# Interface changes in a minibinder against HscB

The target was the co-chaperone HscB from *Hexamita inflata*.

Target sequence: MQKIDPFQIFDIIPSYMIDKHQLKHKYQQYQQKYHPDRCPTGDCNKIQKINCAYNILQDDVQRATYLLKDIKYKKDSMEELMQQLEFGEKKDSYISTKDVNALQKMQETIVNKLTRLGQDFQIAFEQRKLNEAQGLLGKMHFYDQQKQQIKEAIIQVQDLK

Starting binder sequence: SRMAIIRGTEALIADVERYIREARMSPDLREIAHKRVDALKDLRRDLKEAKDEDVTPAFLREAQATLDMGIKVFRKLVELVEQDNRNQ

Predicted structure:
């Protein structure tokens, strides 16, 4: 993939905690400036780089991943693999019974875990505790996968109505 | 002992890899099965490459706990695959 620096593109100091309202505002300004109608000839690749950079920064886990880009995060432990099996079993059961409330409660639990992990990541990264930040990032990726799975499950049940 | 844990880990790897080849399972369960094999291979590597002075009782307890959890993960995986196959 092309090497881009999303913080440089948006003129933001590299950090886990950023002003997302400011980021969205800058993104909207770039969309207006680099709209395809304003680049009818030549190379209009800037809007693609801007979109890619925005997608990285607006997502907490992708932003954290970029901050540690030269450090491999940990793979899932055996305990996490067991939890993933149990999560999948519970999720599939609630899909089959169309229990949207239970799925939404599972979603809330995952989001709360990600928020807590992000706060811990910020502290570790700011203190330059890179081994600790690496471990937290691994856990963030683990729960981010579950967040996507539960989001899809909720959509699936709601679409069958 | 270190060698007993290595032998147990190698046996479990073989069992899981055979199960992956032979069983019908969903893509989600298949991915977990592959991740588990990778984790077991990491355990085997750590056990074989550890220097004798680093093989403490605490090291062996952690290695055994990891193997024991790997066995539990395999049993749960088989349970879920069999449930899926009965429901089809």
């Amino acid at each position: 993939m092309q090497k881009i620096d999303p913080f440089q593109i948006f003129d933001i100091i590299p950090s886990y905690m950023i002003d997302k309202h400011q980021l969205k505002h800058k993104y909207q300004q770039y969309q207006q400036k680099y709209h395809p109608d304003r680049c009818p000839t030549g190379d209009c690749n800037k809007i693609q780089k801007i979109n890619c950079a925005y997608n990285i920064l607006q997502d907490d886990v992708q932003r954290a991943t970029y901050l540690l880009k030269d450090i491999k995060y940990k793979k899932d432990s055996m305990e996490e693999l067991m939890q993933q099996l149990e999560f999948g079993e519970k999720k599939d059961s609630y899909i089959s019974t169309k229990d949207v409330n239970a799925l939404q409660k599972m979603q809330e639990t995952i989001v709360n875990k990600l928020t807590r992990l992000g706060q811990d990541f910020q502290i570790a990264f700011e203190q330059r505790k890179l081994n600790e930040a690496q471990g937290l990032l691994g856990k963030m990726h683990f729960y981010d996968q579950q967040k996507q799975q539960i989001k899809e499950a909720i959509i699936q049940v709601q679409d069958l109505k | 002992s270190r060698m007993a844990i290595i032998r147990g880990t190698e046996a479990l790897i073989a069992d899981v890899e055979r199960y992956i080849r032979e069983a019908r399972m969903s893509p989600d369960l298949r991915e977990i099965a592959h991740k588990r094999v990778d984790a077991l291979k990491d355990l085997r590597r750590d056990l074989k490459e550890a220097k004798d002075e680093d093989v403490t009782p605490a090291f062996l307890r952690e290695a055994q706990a990891t193997l024991d959890m790997g066995i539990k993960v395999f049993r749960k995986l088989v349970e879920l695959v069999e449930q899926d196959n009965r429901n089809q």

All structures and shifts in binding were predicted by computation, and none was checked experimentally.

## Helices 2 and 3 against target Met78 and Leu85

The first variant introduced Lys35→Thr, Leu40→Met and Gly70→Glu into the starting binder. Lys35 had formed a salt bridge with target Asp76 and rested on target Leu81, while Leu40 lay against target Met78 and Gly70 grazed it. The resulting complex was predicted to be looser than with the template, meaning the best design so far. The variant could not be placed reliably on the target, so loss of the salt bridge was only a possible cause.

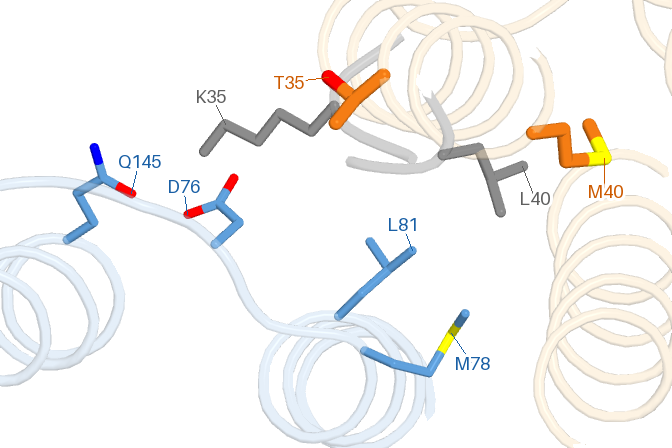
Lys35→Thr and Leu40→Met near target Asp76, Met78 and Leu81, with old side chains gray, new ones orange and target residues blue. These views use one predicted model apiece and draw its polar contacts as dashes; only those that persist from model to model count as bonds in the text.

Leu40→Phe enlarged a side chain touching target Met78, and Gln83→Lys replaced one that brushed target Glu89. When modeled, the pair appeared to impair binding. No dependable binding geometry emerged to explain why.

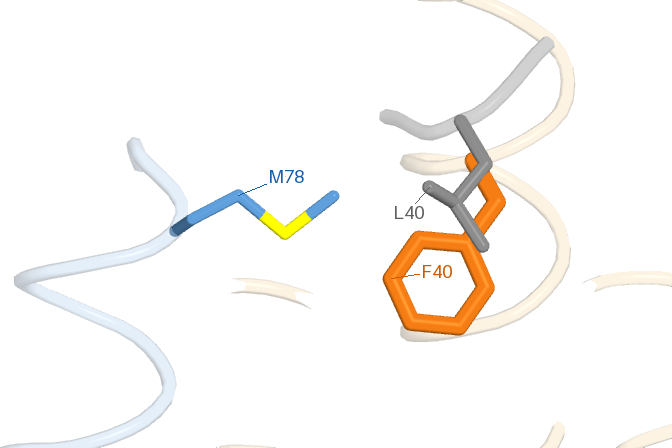
Leu40→Phe beside target Met78.

Lys35→Pro, Ala39→Lys and Leu80→Tyr altered the partner of target Asp76, a small residue against target Met78, and a leucine lying on target Leu85 and Glu89. The net prediction was poorer binding. The new contacts were uncertain, although proline may have disrupted helix 2.

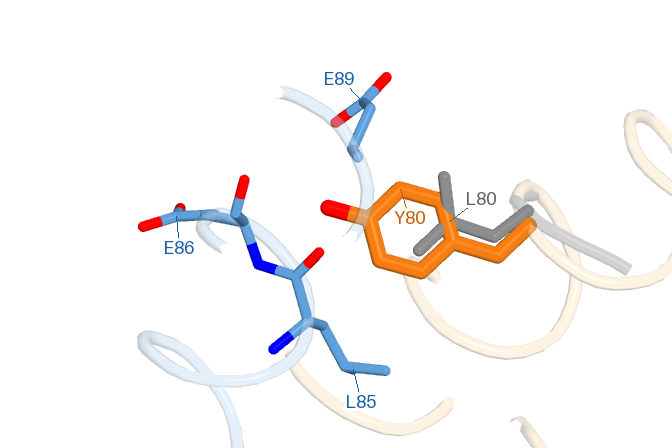
Leu80→Tyr, overlaid on the template's pose, near target Leu85, Glu86 and Glu89.

Lys76→Leu and Leu77→Gln changed helix 3, where both original residues touched target Leu85. Lys76 also lay along target Met82 and paired with target Glu89. Computed binding came out weaker than for the template. No reliable pose was obtained, but removing a charge partner and placing a polar amide beside a leucine could each have been costly.

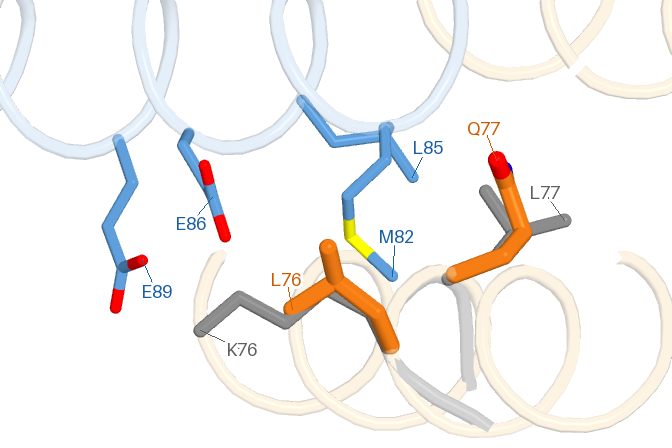
Lys76→Leu and Leu77→Gln, overlaid on the template's pose, near target Met82, Leu85 and Glu89.

Lys35→Tyr replaced the residue contacting target Asp76 and Leu81, and Arg36→Lys replaced one resting on target Met78. In the prediction, this variant looked like a step backward. Its placement was unresolved, though tyrosine could not have kept the salt bridge.

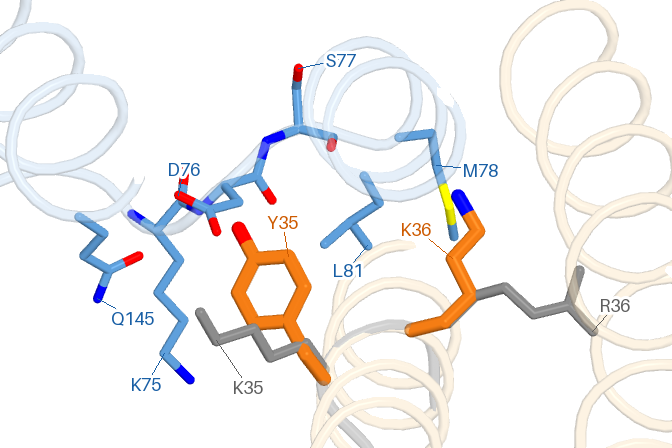
Lys35→Tyr and Arg36→Lys, overlaid on the template's pose, near target Asp76, Met78 and Leu81.

Lys35→Arg and Lys76→Arg exchanged the lysines paired with target Asp76 and Glu89. The complex was expected to be looser than with the template, which was still the starting binder. No trustworthy contacts were available. Since both charges were preserved, side-chain shape may have mattered at one or both sites.

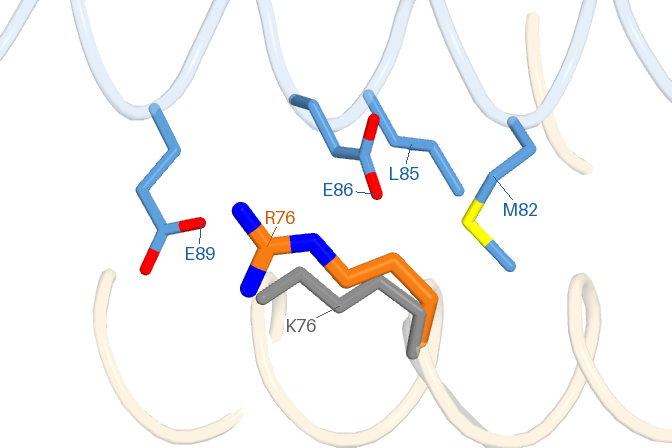
Lys76→Arg, overlaid on the template's pose, near target Met82, Leu85 and Glu89.

Glu17→Gln, Asp28→Glu and Arg36→Leu were made together. Of the original residues, only Arg36 touched the target consistently, at Met78. As modeled, the combination appeared to enhance binding greatly, and it became the template. Leu36 contacted both Met78 and Leu81 of the target, whereas Gln17 and Glu28 had no stable partners. Elsewhere, binder Asp42 gained a salt bridge with target Lys75, binder Thr66 met target Met78, and binder Asp84 approached the like-charged target Asp92. Leucine plausibly suited this nonpolar patch better than charged arginine, although its contribution was not isolated.

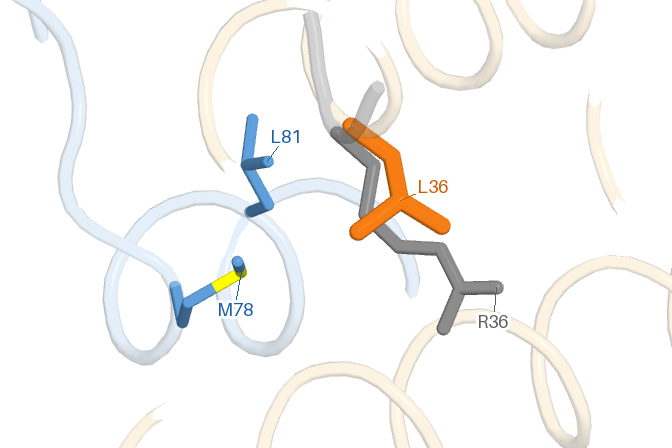
Arg36→Leu beside target Met78 and Leu81.

## The start of helix 2 and the surface around target Leu81

Leu29→Asn replaced a residue that only skimmed target Leu85, and Ile32→Thr one that lay against target Leu81, Gln84 and Leu85. The predicted result was improved binding, and both changes were carried into the template. Asn29 remained marginal, and Thr32 kept the two leucines but lost the glutamine. Binder Glu28 now rested on target Gln149, and binder Met69 on target Met82. A smaller residue at position 32 may have let the helices settle differently, but the local contacts did not account for the gain.

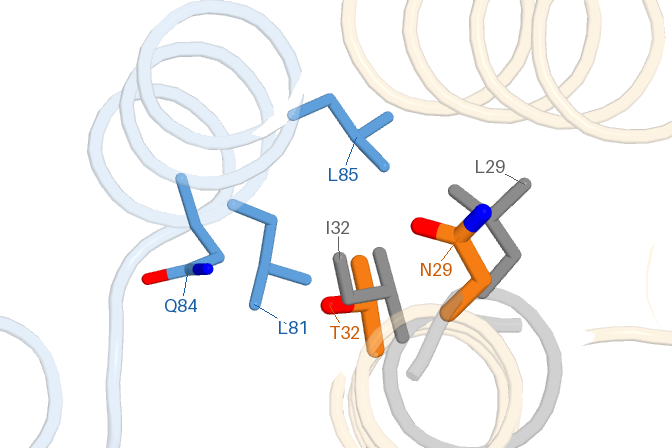
Ile32→Thr and Leu29→Asn near target Leu81, Gln84 and Leu85.

Glu28→Lys and Glu31→Val changed two acidic residues. In the template, Glu28 formed a salt bridge with target Lys91 besides touching target Gln149, and Glu31 hydrogen-bonded to target Gln145. Predicted binding came out weaker than for the template. Lys28 kept only the Gln149 contact, Val31 had no lasting partner, and binder Met69 left target Met82. Loss of the polar interactions probably contributed.

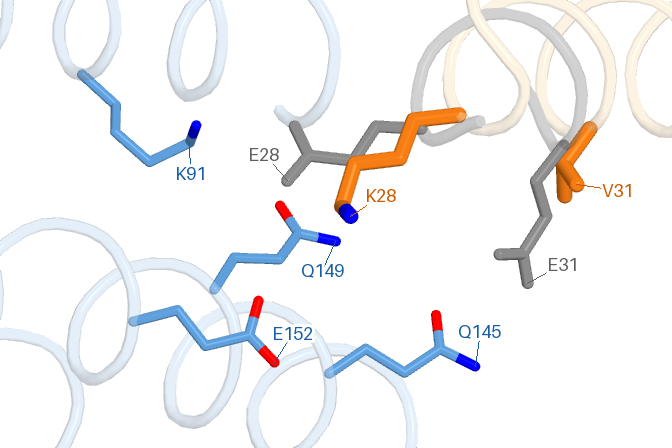
Glu28→Lys and Glu31→Val near target Lys91, Gln145 and Gln149.

Glu28→Asp shortened the partner of target Lys91, and Val73→Ala trimmed a helix 3 residue seated on target Leu81 and Met82. This variant looked like a setback for modeled binding. Asp28 still touched target Gln149 but made no salt bridge, Ala73 only brushed target Met82 and Leu85, and binder Met69 again lost target Met82. Aspartate may have lacked the reach, and alanine the bulk, of the residues they replaced.

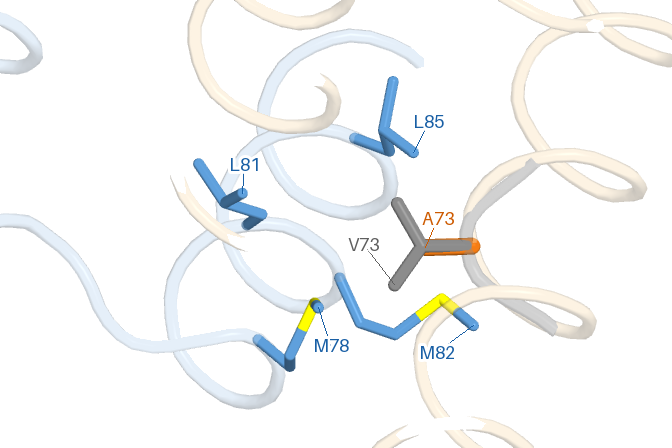
Val73→Ala among target Met78, Leu81, Met82 and Leu85.

## The nonpolar face at target Met78 and Met82

Leu36→Ile, Leu40→Phe and Lys72→Tyr were combined. On the target, Leu36 had covered Met78 and Leu81, Leu40 had touched Met78, and Lys72 had scarcely reached Met82. The complex was predicted to be about as tight as with the template, which was retained. Phe40 kept its contact and Tyr72 settled on target Met82, but Ile36 only grazed its partners. Binder Thr32 and Thr66 also lost target Leu81 and Met78, respectively. Gains and losses in packing may have cancelled.

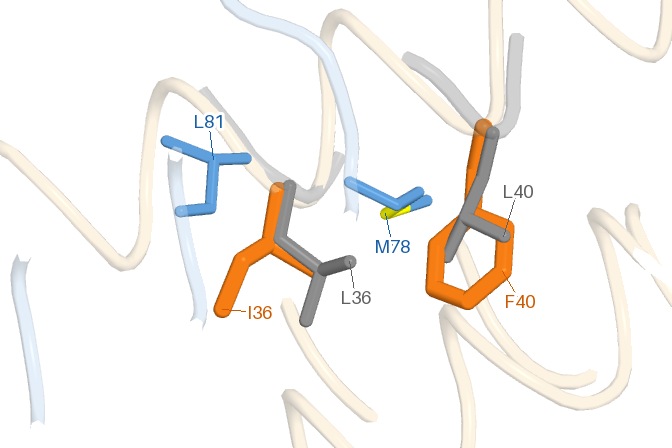
Leu36→Ile and Leu40→Phe beside target Met78 and Leu81.

Leu36→Phe replaced the leucine on target Met78 and Leu81, and Lys76→Trp the lysine spanning target Met82, Leu85 and Glu89. In the model, these changes appeared to impair binding severely. Phe36 kept both partners, but Trp76 touched only target Glu86. Binder Val73 gained target Met78, while binder Glu31, Thr32 and Ala39 lost target Gln145, Leu81 and Met78, respectively. Beyond the lost salt bridge, the bulky rings may have displaced helix 2.

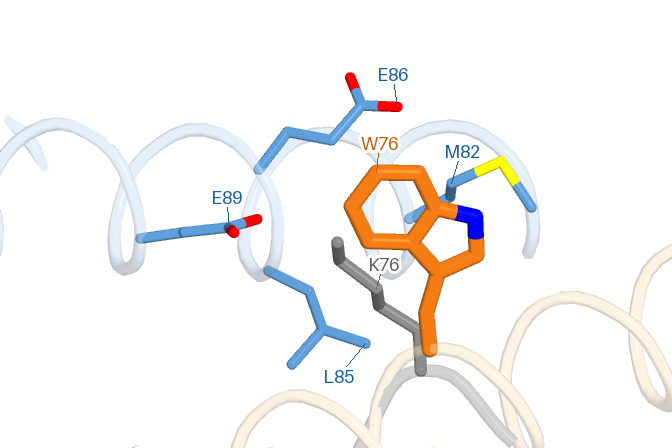
Lys76→Trp near target Met82, Leu85, Glu86 and Glu89.

Thr32→Tyr, Leu40→Met and Lys72→Tyr altered residues that lay, respectively, on target Leu81 and Leu85, on target Met78, and at the edge of target Met82. The overall prediction was much poorer binding. Tyr32 contacted target Leu81 and Gln84 and hydrogen-bonded to the Leu81 backbone, but left Leu85. Binder Met40 and Val73 touched target Met78, and Tyr72 lay on target Met82. However, binder Glu28 lost target Lys91 and Gln149, and binder Met69 lost target Glu79. A large ring at position 32 may have pushed the start of helix 2 away, outweighing the new hydrogen bond.

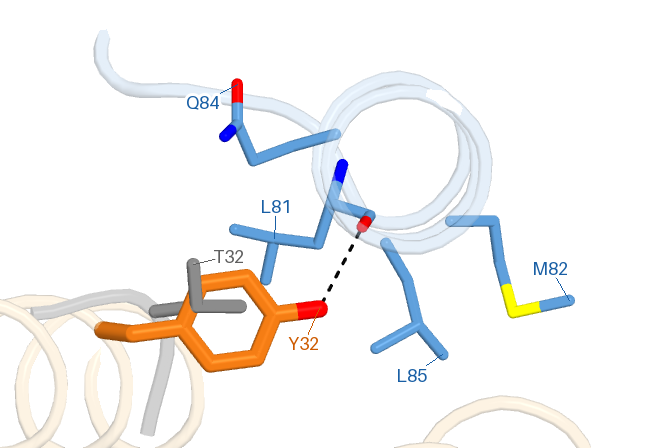
Thr32→Tyr near target Leu81, Gln84 and Leu85.

## The charged rim at target Asp76, Glu89 and Lys91

Glu28→Asn and Lys35→Asn neutralized the partners of target Lys91 and Asp76, and Leu36→Tyr enlarged the residue on target Met78 and Leu81. Lys35 had also touched target Leu81 and hydrogen-bonded to target Gln145. Binding was computed to be weaker than for the template. Asn28 kept only target Gln149, Asn35 hardly reached the lysine's partners, and Tyr36 retained both contacts. Binder Asp42 lost target Lys75, and binder Thr32 and Val73 left target Leu81, with Thr32 gaining target Gln84. The missing salt bridges offered a likely explanation, though crowding by tyrosine was also possible.

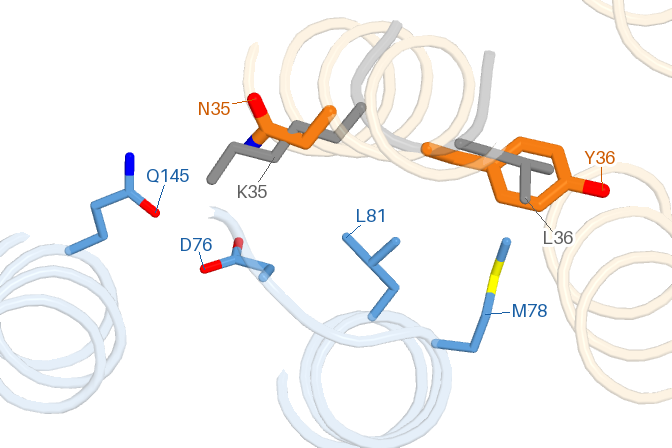
Lys35→Asn and Leu36→Tyr near target Asp76, Met78, Leu81 and Gln145.

Glu28→Ser and Lys76→Leu replaced the partners of target Lys91 and Glu89, while Glu79→His removed a negative charge close to that same glutamate. On the prediction, this variant looked like a step down. Ser28 only skimmed target Gln84 and Gln149, Leu76 kept target Met82 and Leu85, and His79 made no persistent contact. Binder Met69 lost target Glu79 and Met82. Any relief of repulsion apparently failed to offset the lost salt bridges and packing.

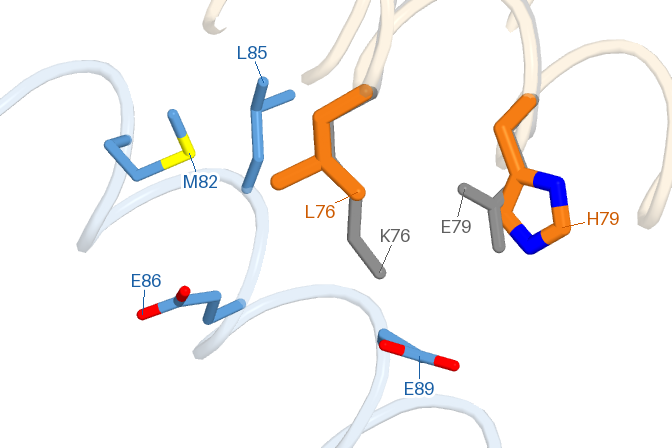
Lys76→Leu and Glu79→His near target Met82, Leu85 and Glu89.

## The interface as a whole

The best design carried Glu17→Gln, Asp28→Glu, Leu29→Asn, Ile32→Thr and Arg36→Leu. Its interface was modeled with confidence, and it was predicted to bind far better than the starting binder.

Final binder sequence: SRMAIIRGTEALIADVQRYIREARMSPENRETAHKLVDALKDLRRDLKEAKDEDVTPAFLREAQATLDMGIKVFRKLVELVEQDNRNQ

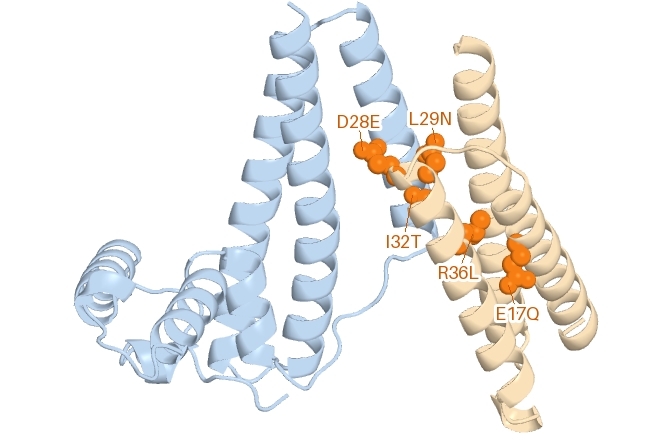
The final complex, with the target pale blue, the binder pale orange and side chains that differ from the start shown as orange spheres.

The predictions favored covering target Met78, Leu81, Met82 and Leu85 with mostly nonpolar side chains of modest size. Binder Thr32, Leu36, Ala39 and Leu40 supplied these from helix 2, and Thr66, Met69, Val73, Leu77 and Leu80 from helix 3. Around that strip, they favored complementary charges with enough reach: binder Glu28, Lys35, Asp42 and Lys76 opposite target Lys91, Asp76, Lys75 and Glu89, respectively, with binder Glu31 and Lys35 hydrogen-bonding to target Gln145.

The predictions disfavored variants with aromatic rings at binder positions 32, 36 or 76, alanine at 73, or replacements for Glu28, Lys35 or Lys76, even ones of the same charge. Rings at 40 and 72 were tolerated in one combination without a net gain. Because every variant combined changes, these preferences for individual positions remained inferences.